Side-chain requirements of a minibinder against a perlucin-like protein

The starting design was a 64-residue minibinder that laid a helix and three strands against its target, a perlucin-like protein from the montium subgroup. All structures and effects on binding described here were computed predictions, presumably reasonable but never measured.

Target sequence: MFRVCSLLVVLLSLSYLSEASKDSYKLVNVTSKYLLHNGNSLYYIDERSENWYVARKSCESMGFNLISFETIEEFNAINRFMDATGATKGYWTSGTDFIHLGHHAWFPNGISVPSELWGVSQPDNKNGQEHCDSFRYRGTYKMNDEPCTVKYFYVCELNLTP

Starting binder sequence: MTEEEKKRLKKNYKKVKKIAERLAKEWGAKIDSIYAATDLNRFAVVFRFPDGSEKLTIVTLLNQ

In silico complex, binder last:
């Protein structure tokens, strides 16, 4: 994935300096191991384990957001694609109840997380400490609320012009 | 999309394509895809390298 990271870092630094002197654009490079174009979205799966805050910031630094699932159809399509990954860790989504405790919604659009996405008896806010939402723990097609400090993989999503 | 937005997309896509072509030459890669984000300022460019690997680069236009 980053097979020539040292050379790429040097090349990117030189390119960035040249372009900054022209003041017209900036570049961010992303590892592209799992990249999916589906409908009007581009999805990037990041296999670095991070807490929810770092995962969110990582997506946002590229101009993406943590993934949201507004329909069961989208949720199932993304899960079917991800079955090929073989990962056993969960993945962070943009779902959280930070804006309104007990009311899980996608950040930043504020649309409620659909009830049918949750696992049995979820979200349960275990010990009052589960405010961030993940999916695919042990490859399941279910969401769960988790402590935001747990380190999981994550999926970033970019909305595209049709 | 409005006609103004279509015009802006065409203009910005041309700029990004030129940037992407320069990068592809420098890196010894080919441009696989160019996607426009909904703000018409950010573009996702996918490059393909001779070894079959891919690299995603987000190009954000400034002064837009």
């Amino acid at each position: 994935m980053f097979r020539v990271c040292s050379l790429l870092v040097v090349l990117l630094s030189l390119s960035y300096l040249s372009e900054a002197s022209k003041d017209s654009y900036k570049l961010v490079n992303v590892t592209s191991k799992y990249l999916l174009h589906n409908g009007n979205s581009l999805y990037y799966i990041d296999e670095r384990s991070e807490n929810w805050y770092v995962a969110r910031k990582s997506c946002e630094s590229m101009g993406f957001n943590l993934i949201s699932f507004e329909t069961i159809e989208e949720f199932n399509a993304i899960n079917r694609f991800m079955d090929a990954t073989g990962a056993t860790k969960g993945y962070w989504t943009s779902g959280t109840d930070f804006i309104h405790l007990g009311h899980h919604a996608w950040f930043p659009n504020g649309i409620s997380v659909p009830s049918e996405l949750w696992g049995v008896s979820q979200p349960d806010n275990k010990n009052g400490q589960e405010h961030c939402d993940s999916f695919r723990y042990r490859g399941t097609y279910k969401m769960n609320d988790e402590p935001c400090t747990v380190k999981y993989f994550y999926v970033c999503e970019l909305n595209l012009t049709p | 999309m409005t006609e103004e937005e279509k015009k802006r997309l065409k203009k910005n896509y041309k700029k990004v394509k030129k940037i992407a072509e320069r990068l592809a030459k420098e890196w010894g890669a080919k441009i696989d895809s160019i996607y426009a984000a909904t703000d018409l300022n950010r573009f996702a460019v996918v490059f393909r390298f001779p070894d079959g690997s891919e690299k995603l680069t987000i190009v954000t236009l400034l002064n837009q």

The binder's third strand and the following loop paired, backbone to backbone, with the target segment from S24 to V30, while its helix covered target Y25 and L27. Its first strand and the adjoining loop formed further backbone hydrogen bonds with target N159 and T161. Each trial altered the best design so far, called the parent. Residues below belong to the binder unless assigned to the target.

Trial 1 changed E to Q at position 54 and I to V at position 58, both in the third strand. E54 had grazed target S32, while I58 paired with target V28 and rested on target F64. The variant was predicted to engage the target more strongly than the parent, and both changes were kept. Q54 now brushed target L35 and V58 retained the old contacts, which left the gain largely unexplained.

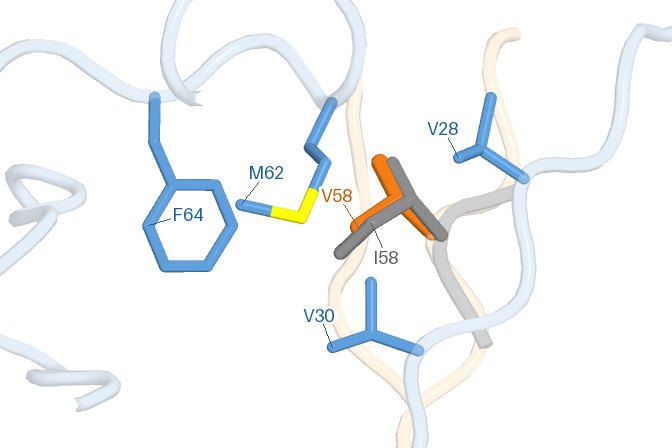
I to V at position 58 beside target V28, V30, M62 and F64, with the old side chain gray, the new one orange and target residues blue. The close-ups each come from a single predicted structure, whose polar contacts are dashed; only those that persist from model to model count as bonds in the text.

Trial 2 changed L to K at position 56 and L to M at position 62. In the third strand, L56 had lain against target V30, L35 and F64, while loop residue L62 met target S24 and Y25. Predicted binding was severely impaired. M62 preserved its contacts, but K56 packed only against target L35, and hydrogen bonds to target Y25 and N29 disappeared elsewhere. A charge probably suited this hydrophobic patch poorly.

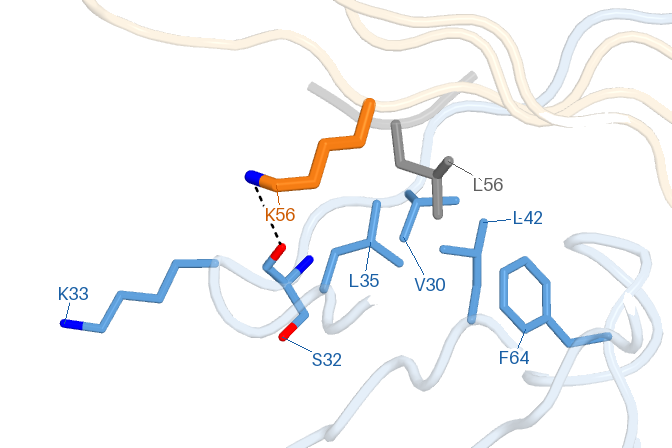
L to K at position 56, with target V30, L35, L42 and F64.

Trial 3 changed R to K at position 8, A to V at position 29 and Y to L at position 35. Only Y35, in the first strand, had made steady contact, with target H37, L42 and L160. Modelled binding persisted about unchanged, and the parent was retained. Leucine reached the same three residues, suggesting that the aromatic ring was dispensable.

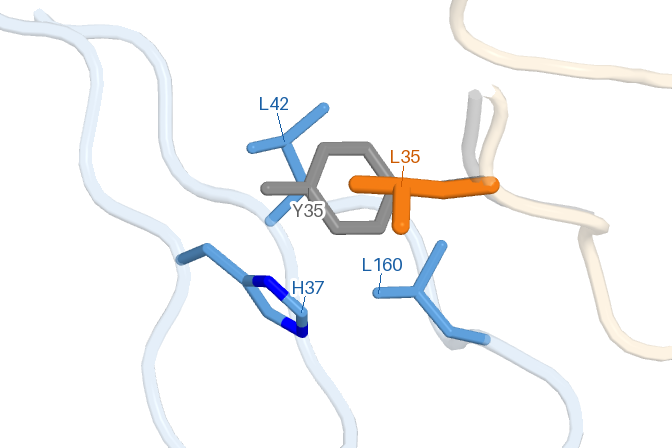
Y to L at position 35, with target H37, L42 and L160.

Trial 4 changed Y to P at position 35, which faced target H37, L42 and L160, and L to I at position 62, which faced target S24 and Y25. Next to the parent, the variant was expected to bind worse. I62 kept its partners, whereas P35 reached only target L160. Proline, being short and poorly suited to strands, was the likelier cause.

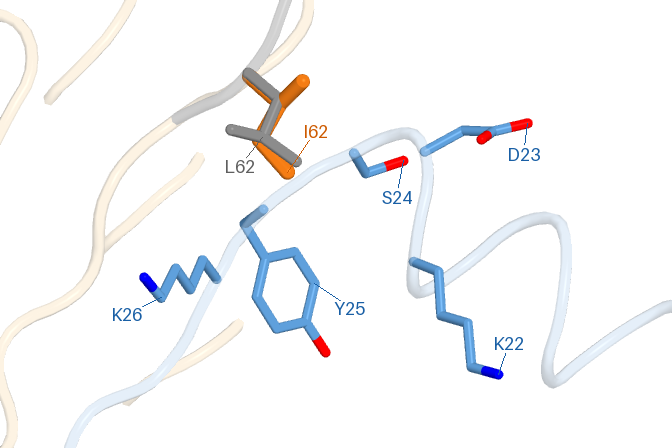
L to I at position 62, with target S24, Y25 and K26.

Trial 5 changed Y to R at position 13, R to I at position 42 and V to I at position 46. Helical Y13 had no steady partner; in the second strand, R42 hydrogen-bonded to the backbone of target G63 and V46 grazed target L35. Predicted recognition improved, and this variant became the parent. R13 made no steady contact, I42 lightly touched target M62, G63 and L158, and I46 brushed target L42. Elsewhere, Y35 and A37 gained hydrogen bonds to target H37 and T161, respectively. A more hydrophobic second strand may have suited this largely nonpolar surface, though no single change could be credited.

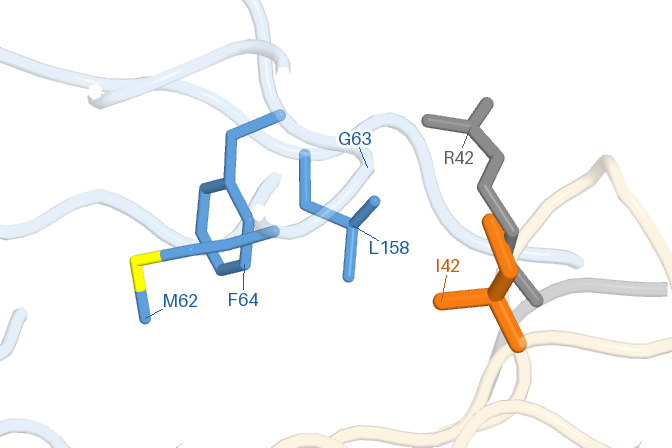
R to I at position 42, with target M62, G63, F64 and L158.

Trial 6 changed L to W at position 23, A to Q at position 36 and L to H at position 62. L23 had covered target L27, A36 had paired with target T161, and L62 had met target S24 and Y25. The variant was modelled as engaging less strongly than the parent. W23 and Q36 kept their partners, but H62 lost its packing on target Y25 and R22 its hydrogen bond there. A looser hold on that tyrosine may explain the decline.

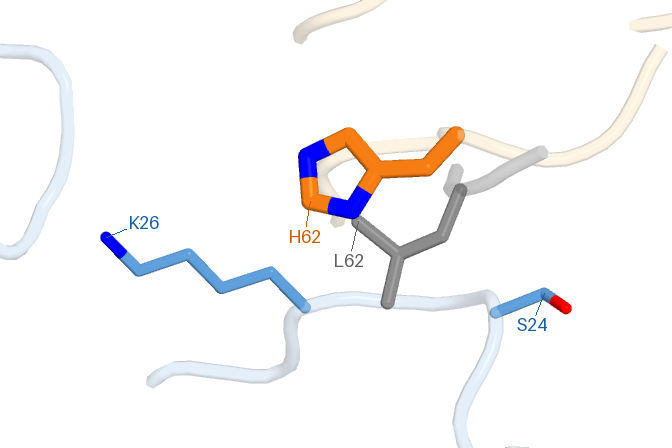
L to H at position 62, with target S24 and K26 and the old binder laid onto the new pose.

Trial 7 changed I to V at position 42 and A to S at position 44. Both second-strand residues had made only light contacts, I42 with target M62, G63 and L158, and A44 with target L42 and L158. The computed verdict was a greatly impaired binder. V42 had no steady contact, and S44 grazed target L42, F64 and L158. A hydroxyl among nonpolar groups may have been costly, although such small contact differences hardly explained so large a loss.

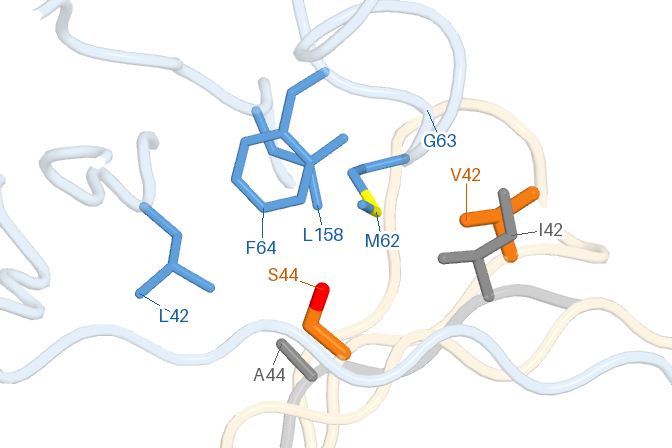
A to S at position 44 and I to V at position 42, with target L42, M62, F64 and L158.

Trial 8 changed L to N at position 23, A to L at position 37 and I to L at position 42. L23 had rested on target L27 and loop residue A37 on target L158, which I42 also brushed. Predicted binding deteriorated sharply. No reliable arrangement of the complex emerged, so lost hydrophobic cover at 23 and crowding at 37 remained conjectures.

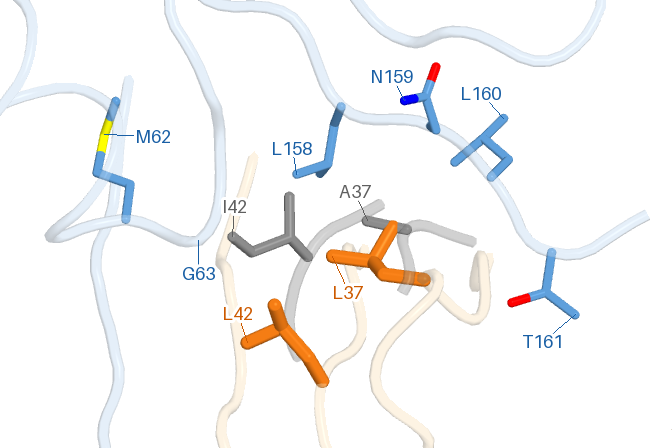
A to L at position 37 and I to L at position 42, with target M62, G63, L158 and T161.

Trial 9 changed W to R at position 27 and Y to L at position 35. Helical W27 had grazed target N29, while Y35 lay against target H37, L42 and L160 and hydrogen-bonded to the histidine. The variant was predicted to bind better than the parent, and both changes were carried forward. R27 formed a hydrogen bond with target N29, and L35 preserved the packing without tyrosine's hydrogen bond. Since leucine had brought no evident gain in trial 3, the new polar contact was the likelier contributor, although the backgrounds differed.

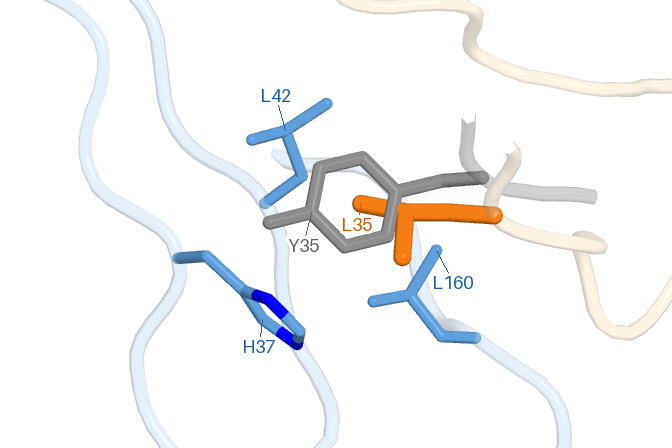
Y to L at position 35, beside target H37, L42 and L160.

Trial 10 changed R to Y at position 22, A to L at position 44 and L to F at position 61. R22 had hydrogen-bonded to target Y25, A44 had brushed target L42 and L158, and L61 had grazed target S24 and Y25. Modelled recognition was far poorer than in the parent. L44 pressed against target L42, F64 and L158, and F61 against target Y25, but Y22 made no steady contact and V58 lost target F64. The missing hydrogen bond, or displacement by the larger L44, may have outweighed the added packing.

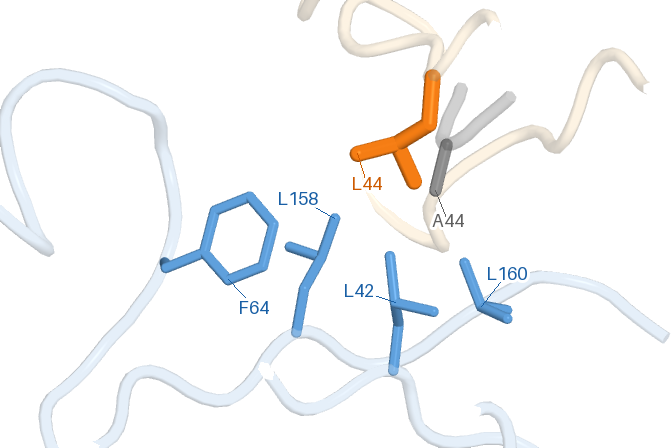
A to L at position 44, with target L42, F64, L158 and L160.

Trial 11 changed A to V at position 36 and T to D at position 60, strand residues whose backbones had paired with target T161 and K26, respectively. The variant was predicted to engage far less strongly than the parent. It could not be placed with confidence, so disturbed pairing at either site was only a possibility.

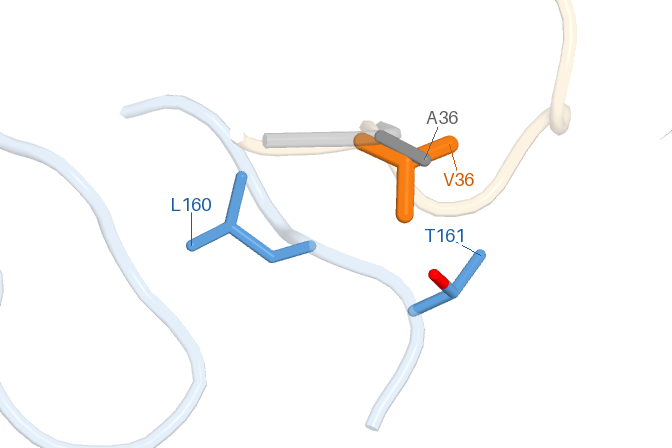
A to V at position 36, laid onto the parent's pose, with target L160 and T161.

Trial 12 changed T to L at position 57 and L to F at position 61, both in the third strand. T57 had touched target L27 and hydrogen-bonded to target N29, while L61 grazed target S24 and Y25. The prediction was an impaired binder. L57 still met target L27 and F61 brushed target S24, but the bonds from positions 57 and 27 to target N29 both vanished. The threonine hydroxyl probably helped organize this small polar site.

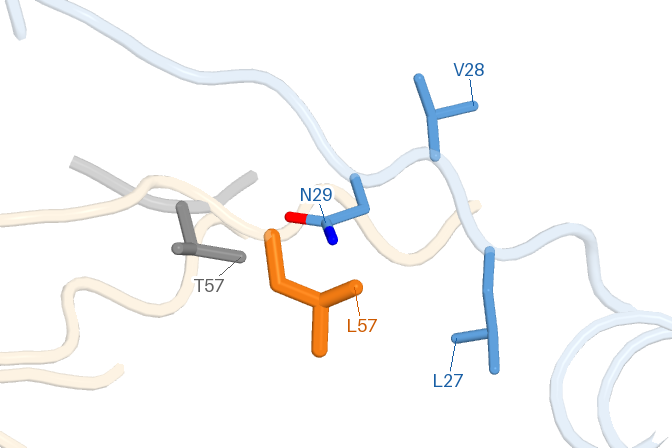
T to L at position 57, with target L27, V28 and N29.

Trial 13 changed R to S at position 27 and V to N at position 58. R27 had bonded to target N29, and V58 had lain against target M62 and F64. Relative to the parent, computed binding deteriorated greatly. S27 made no steady contact, and N58 exchanged its packing for a hydrogen bond to the backbone of target M62. That bond apparently could not repay the two losses.

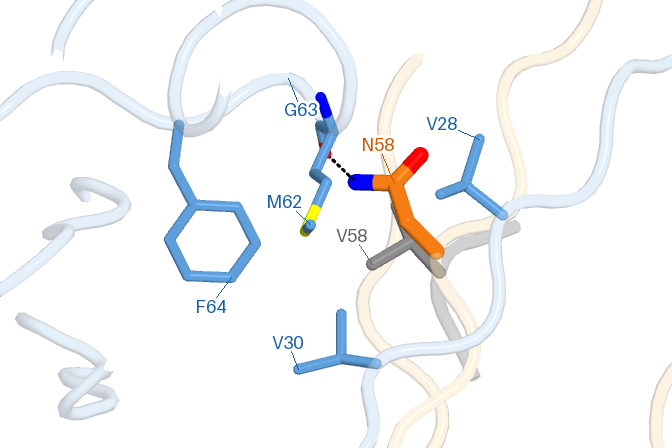
V to N at position 58, with target V28, M62 and F64.

Trial 14 changed I to E at position 19, L to F at position 35 and I to Y at position 42. I19 had covered target Y25, L35 had met target H37, L42 and L160, and I42 had brushed target M62, G63 and L158. The variant was expected to bind worse than the parent. E19 stayed on target Y25 and Y42 settled against target M62 and G63, but F35 lost target L42. That loss, or a carboxylate against the target's aromatic ring, may have outweighed the contacts gained.

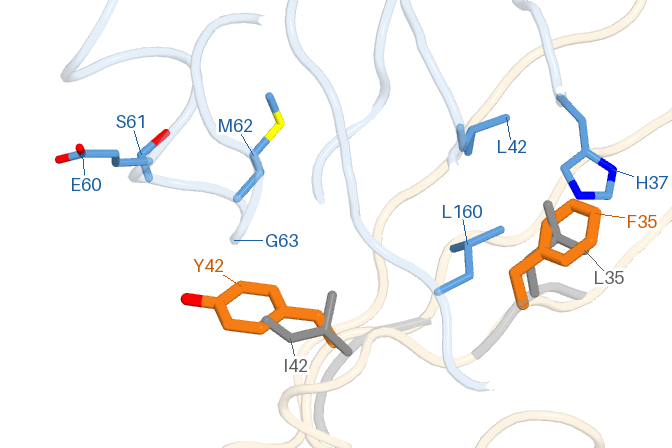
L to F at position 35 and I to Y at position 42, with target H37, L42, M62, G63 and L160.

Trial 15 changed L to R at position 23, T to R at position 38 and V to F at position 58. L23 had rested on target L27, T38 on target N159 and L160, and V58 on target M62 and F64. Predicted recognition was much poorer. F58 additionally reached target V28 and V30, but R23 only grazed target L27 and N29, R38 lost target L160, and R27 lost its hydrogen bond. The new arginines probably covered the target's leucines poorly, although the bulk of F58 may also have contributed.

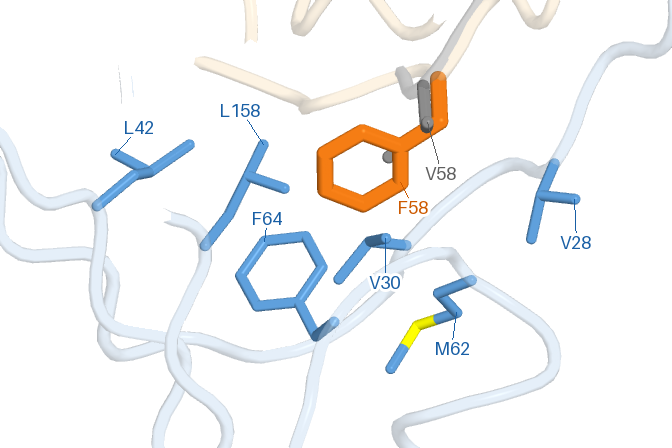
V to F at position 58, with target V28, V30, M62 and F64.

Trial 16 changed R to K at position 27, the partner of target N29, and L to R at position 56, which lay on target V30, L35 and L42. Modelled engagement was far weaker than the parent's, and no dependable complex was obtained. As in trial 2, a charge on the hydrophobic patch was a plausible cause, though neither trial isolated it.

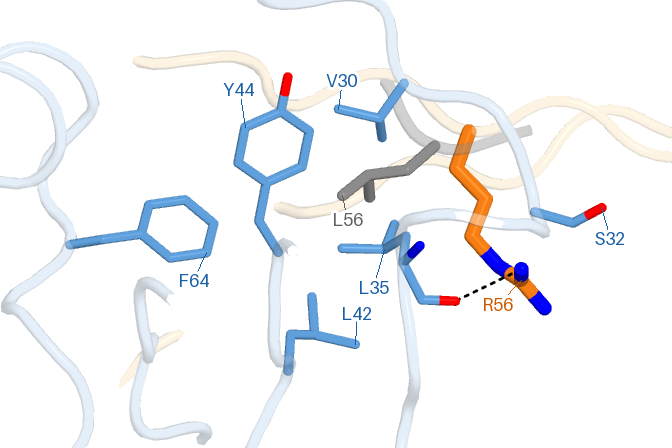
L to R at position 56, with target V30, L35, L42 and F64.

Trial 17 changed I to E at position 42 and V to D at position 58. I42 had skimmed target M62, G63 and L158, and V58 had covered target M62 and F64. The variant was computed to be a severely impaired binder. Its placement was uncertain, but burying two carboxylates against this nonpolar surface would presumably have been costly.

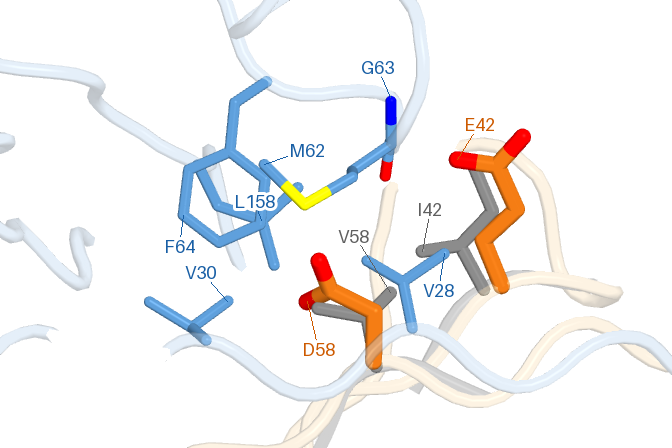
V to D at position 58 and I to E at position 42, laid onto the parent's pose, with target V28, M62, F64 and L158.

Trial 18 changed I to R at position 42 and Q to S at position 64. I42 had lightly touched target M62, G63 and L158, and terminal Q64 had grazed target S24. Predicted binding deteriorated. R42 regained its bond to the backbone of target G63, S64 had no steady partner, and A36 lost one bond to target T161. Together with trial 5, this suggested that isoleucine served better here than arginine, despite the latter's hydrogen bond.

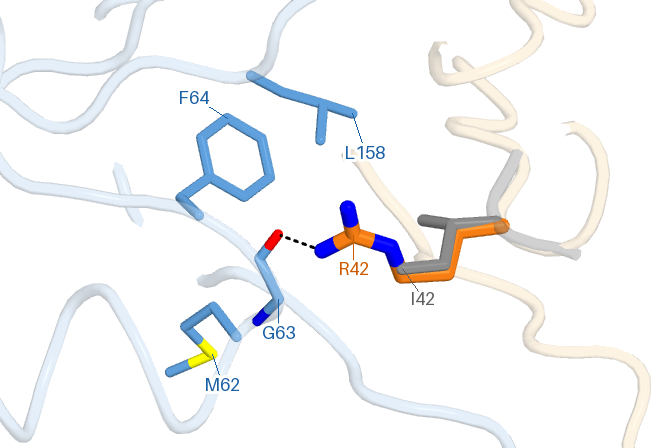
I to R at position 42, with target M62, G63, F64 and L158.

Trial 19 changed L to A at position 35, which faced target H37, L42 and L160, and V to Q at position 59, which faced target L27. Next to the parent, the variant was predicted to bind far worse. Its contacts could not be assigned reliably, but both changes reduced hydrophobic surface and may have weakened two patches at once.

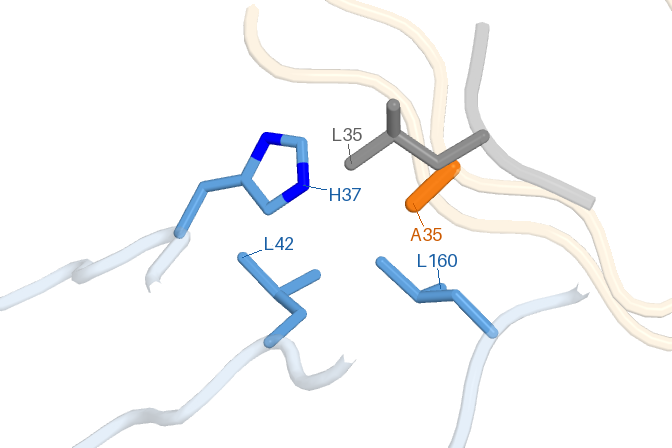
L to A at position 35, laid onto the parent's pose, with target H37, L42 and L160.

The best design overall came from trial 9 and carried R13, R27, L35, I42, I46, Q54 and V58. Its interface was modelled with confidence, and it was predicted to bind far better than the starting design.

Final binder sequence: MTEEEKKRLKKNRKKVKKIAERLAKERGAKIDSILAATDLNIFAVIFRFPDGSQKLTVVTLLNQ

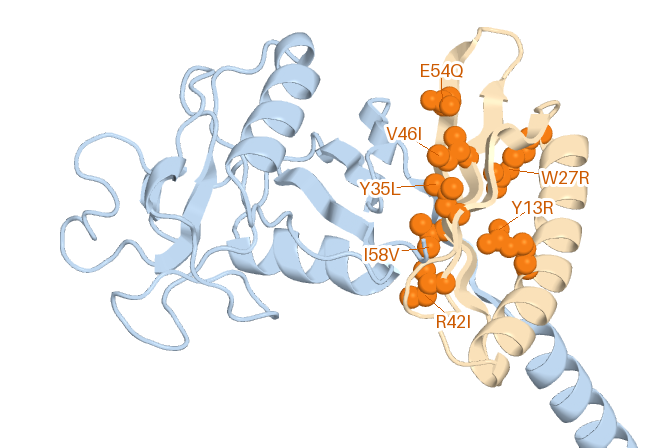
The final complex, with the target pale blue, the binder pale orange and side chains that differ from the start as orange spheres.

Taken together, the predictions favored a binder anchored by backbone pairing at two sites: positions 56, 58, 60 and 62 along target V30 to S24, and positions 36 and 38 along target T161 and N159. Around these they favored moderately sized aliphatic side chains, with leucine at 56 on target V30, L35 and L42, valine at 58 on target M62 and F64, and leucine at 35 on target H37, L42 and L160, where tyrosine also served. I19, L23, V59 and L62 covered target Y25 and L27, while isoleucine at 42 and small alanines at 37 and 44 lay beside target L158. The favored polar contacts ran from R22 to target Y25 and from R27 and T57 to target N29.

Because changes always came in combination, these preferences remained inferences. With that caution, the predictions argued against charge at 56, polar or charged residues at 23 and 58, proline or alanine at 35, either a hydroxyl or added bulk at 44, and any sacrifice of the hydrogen bonds to target N29.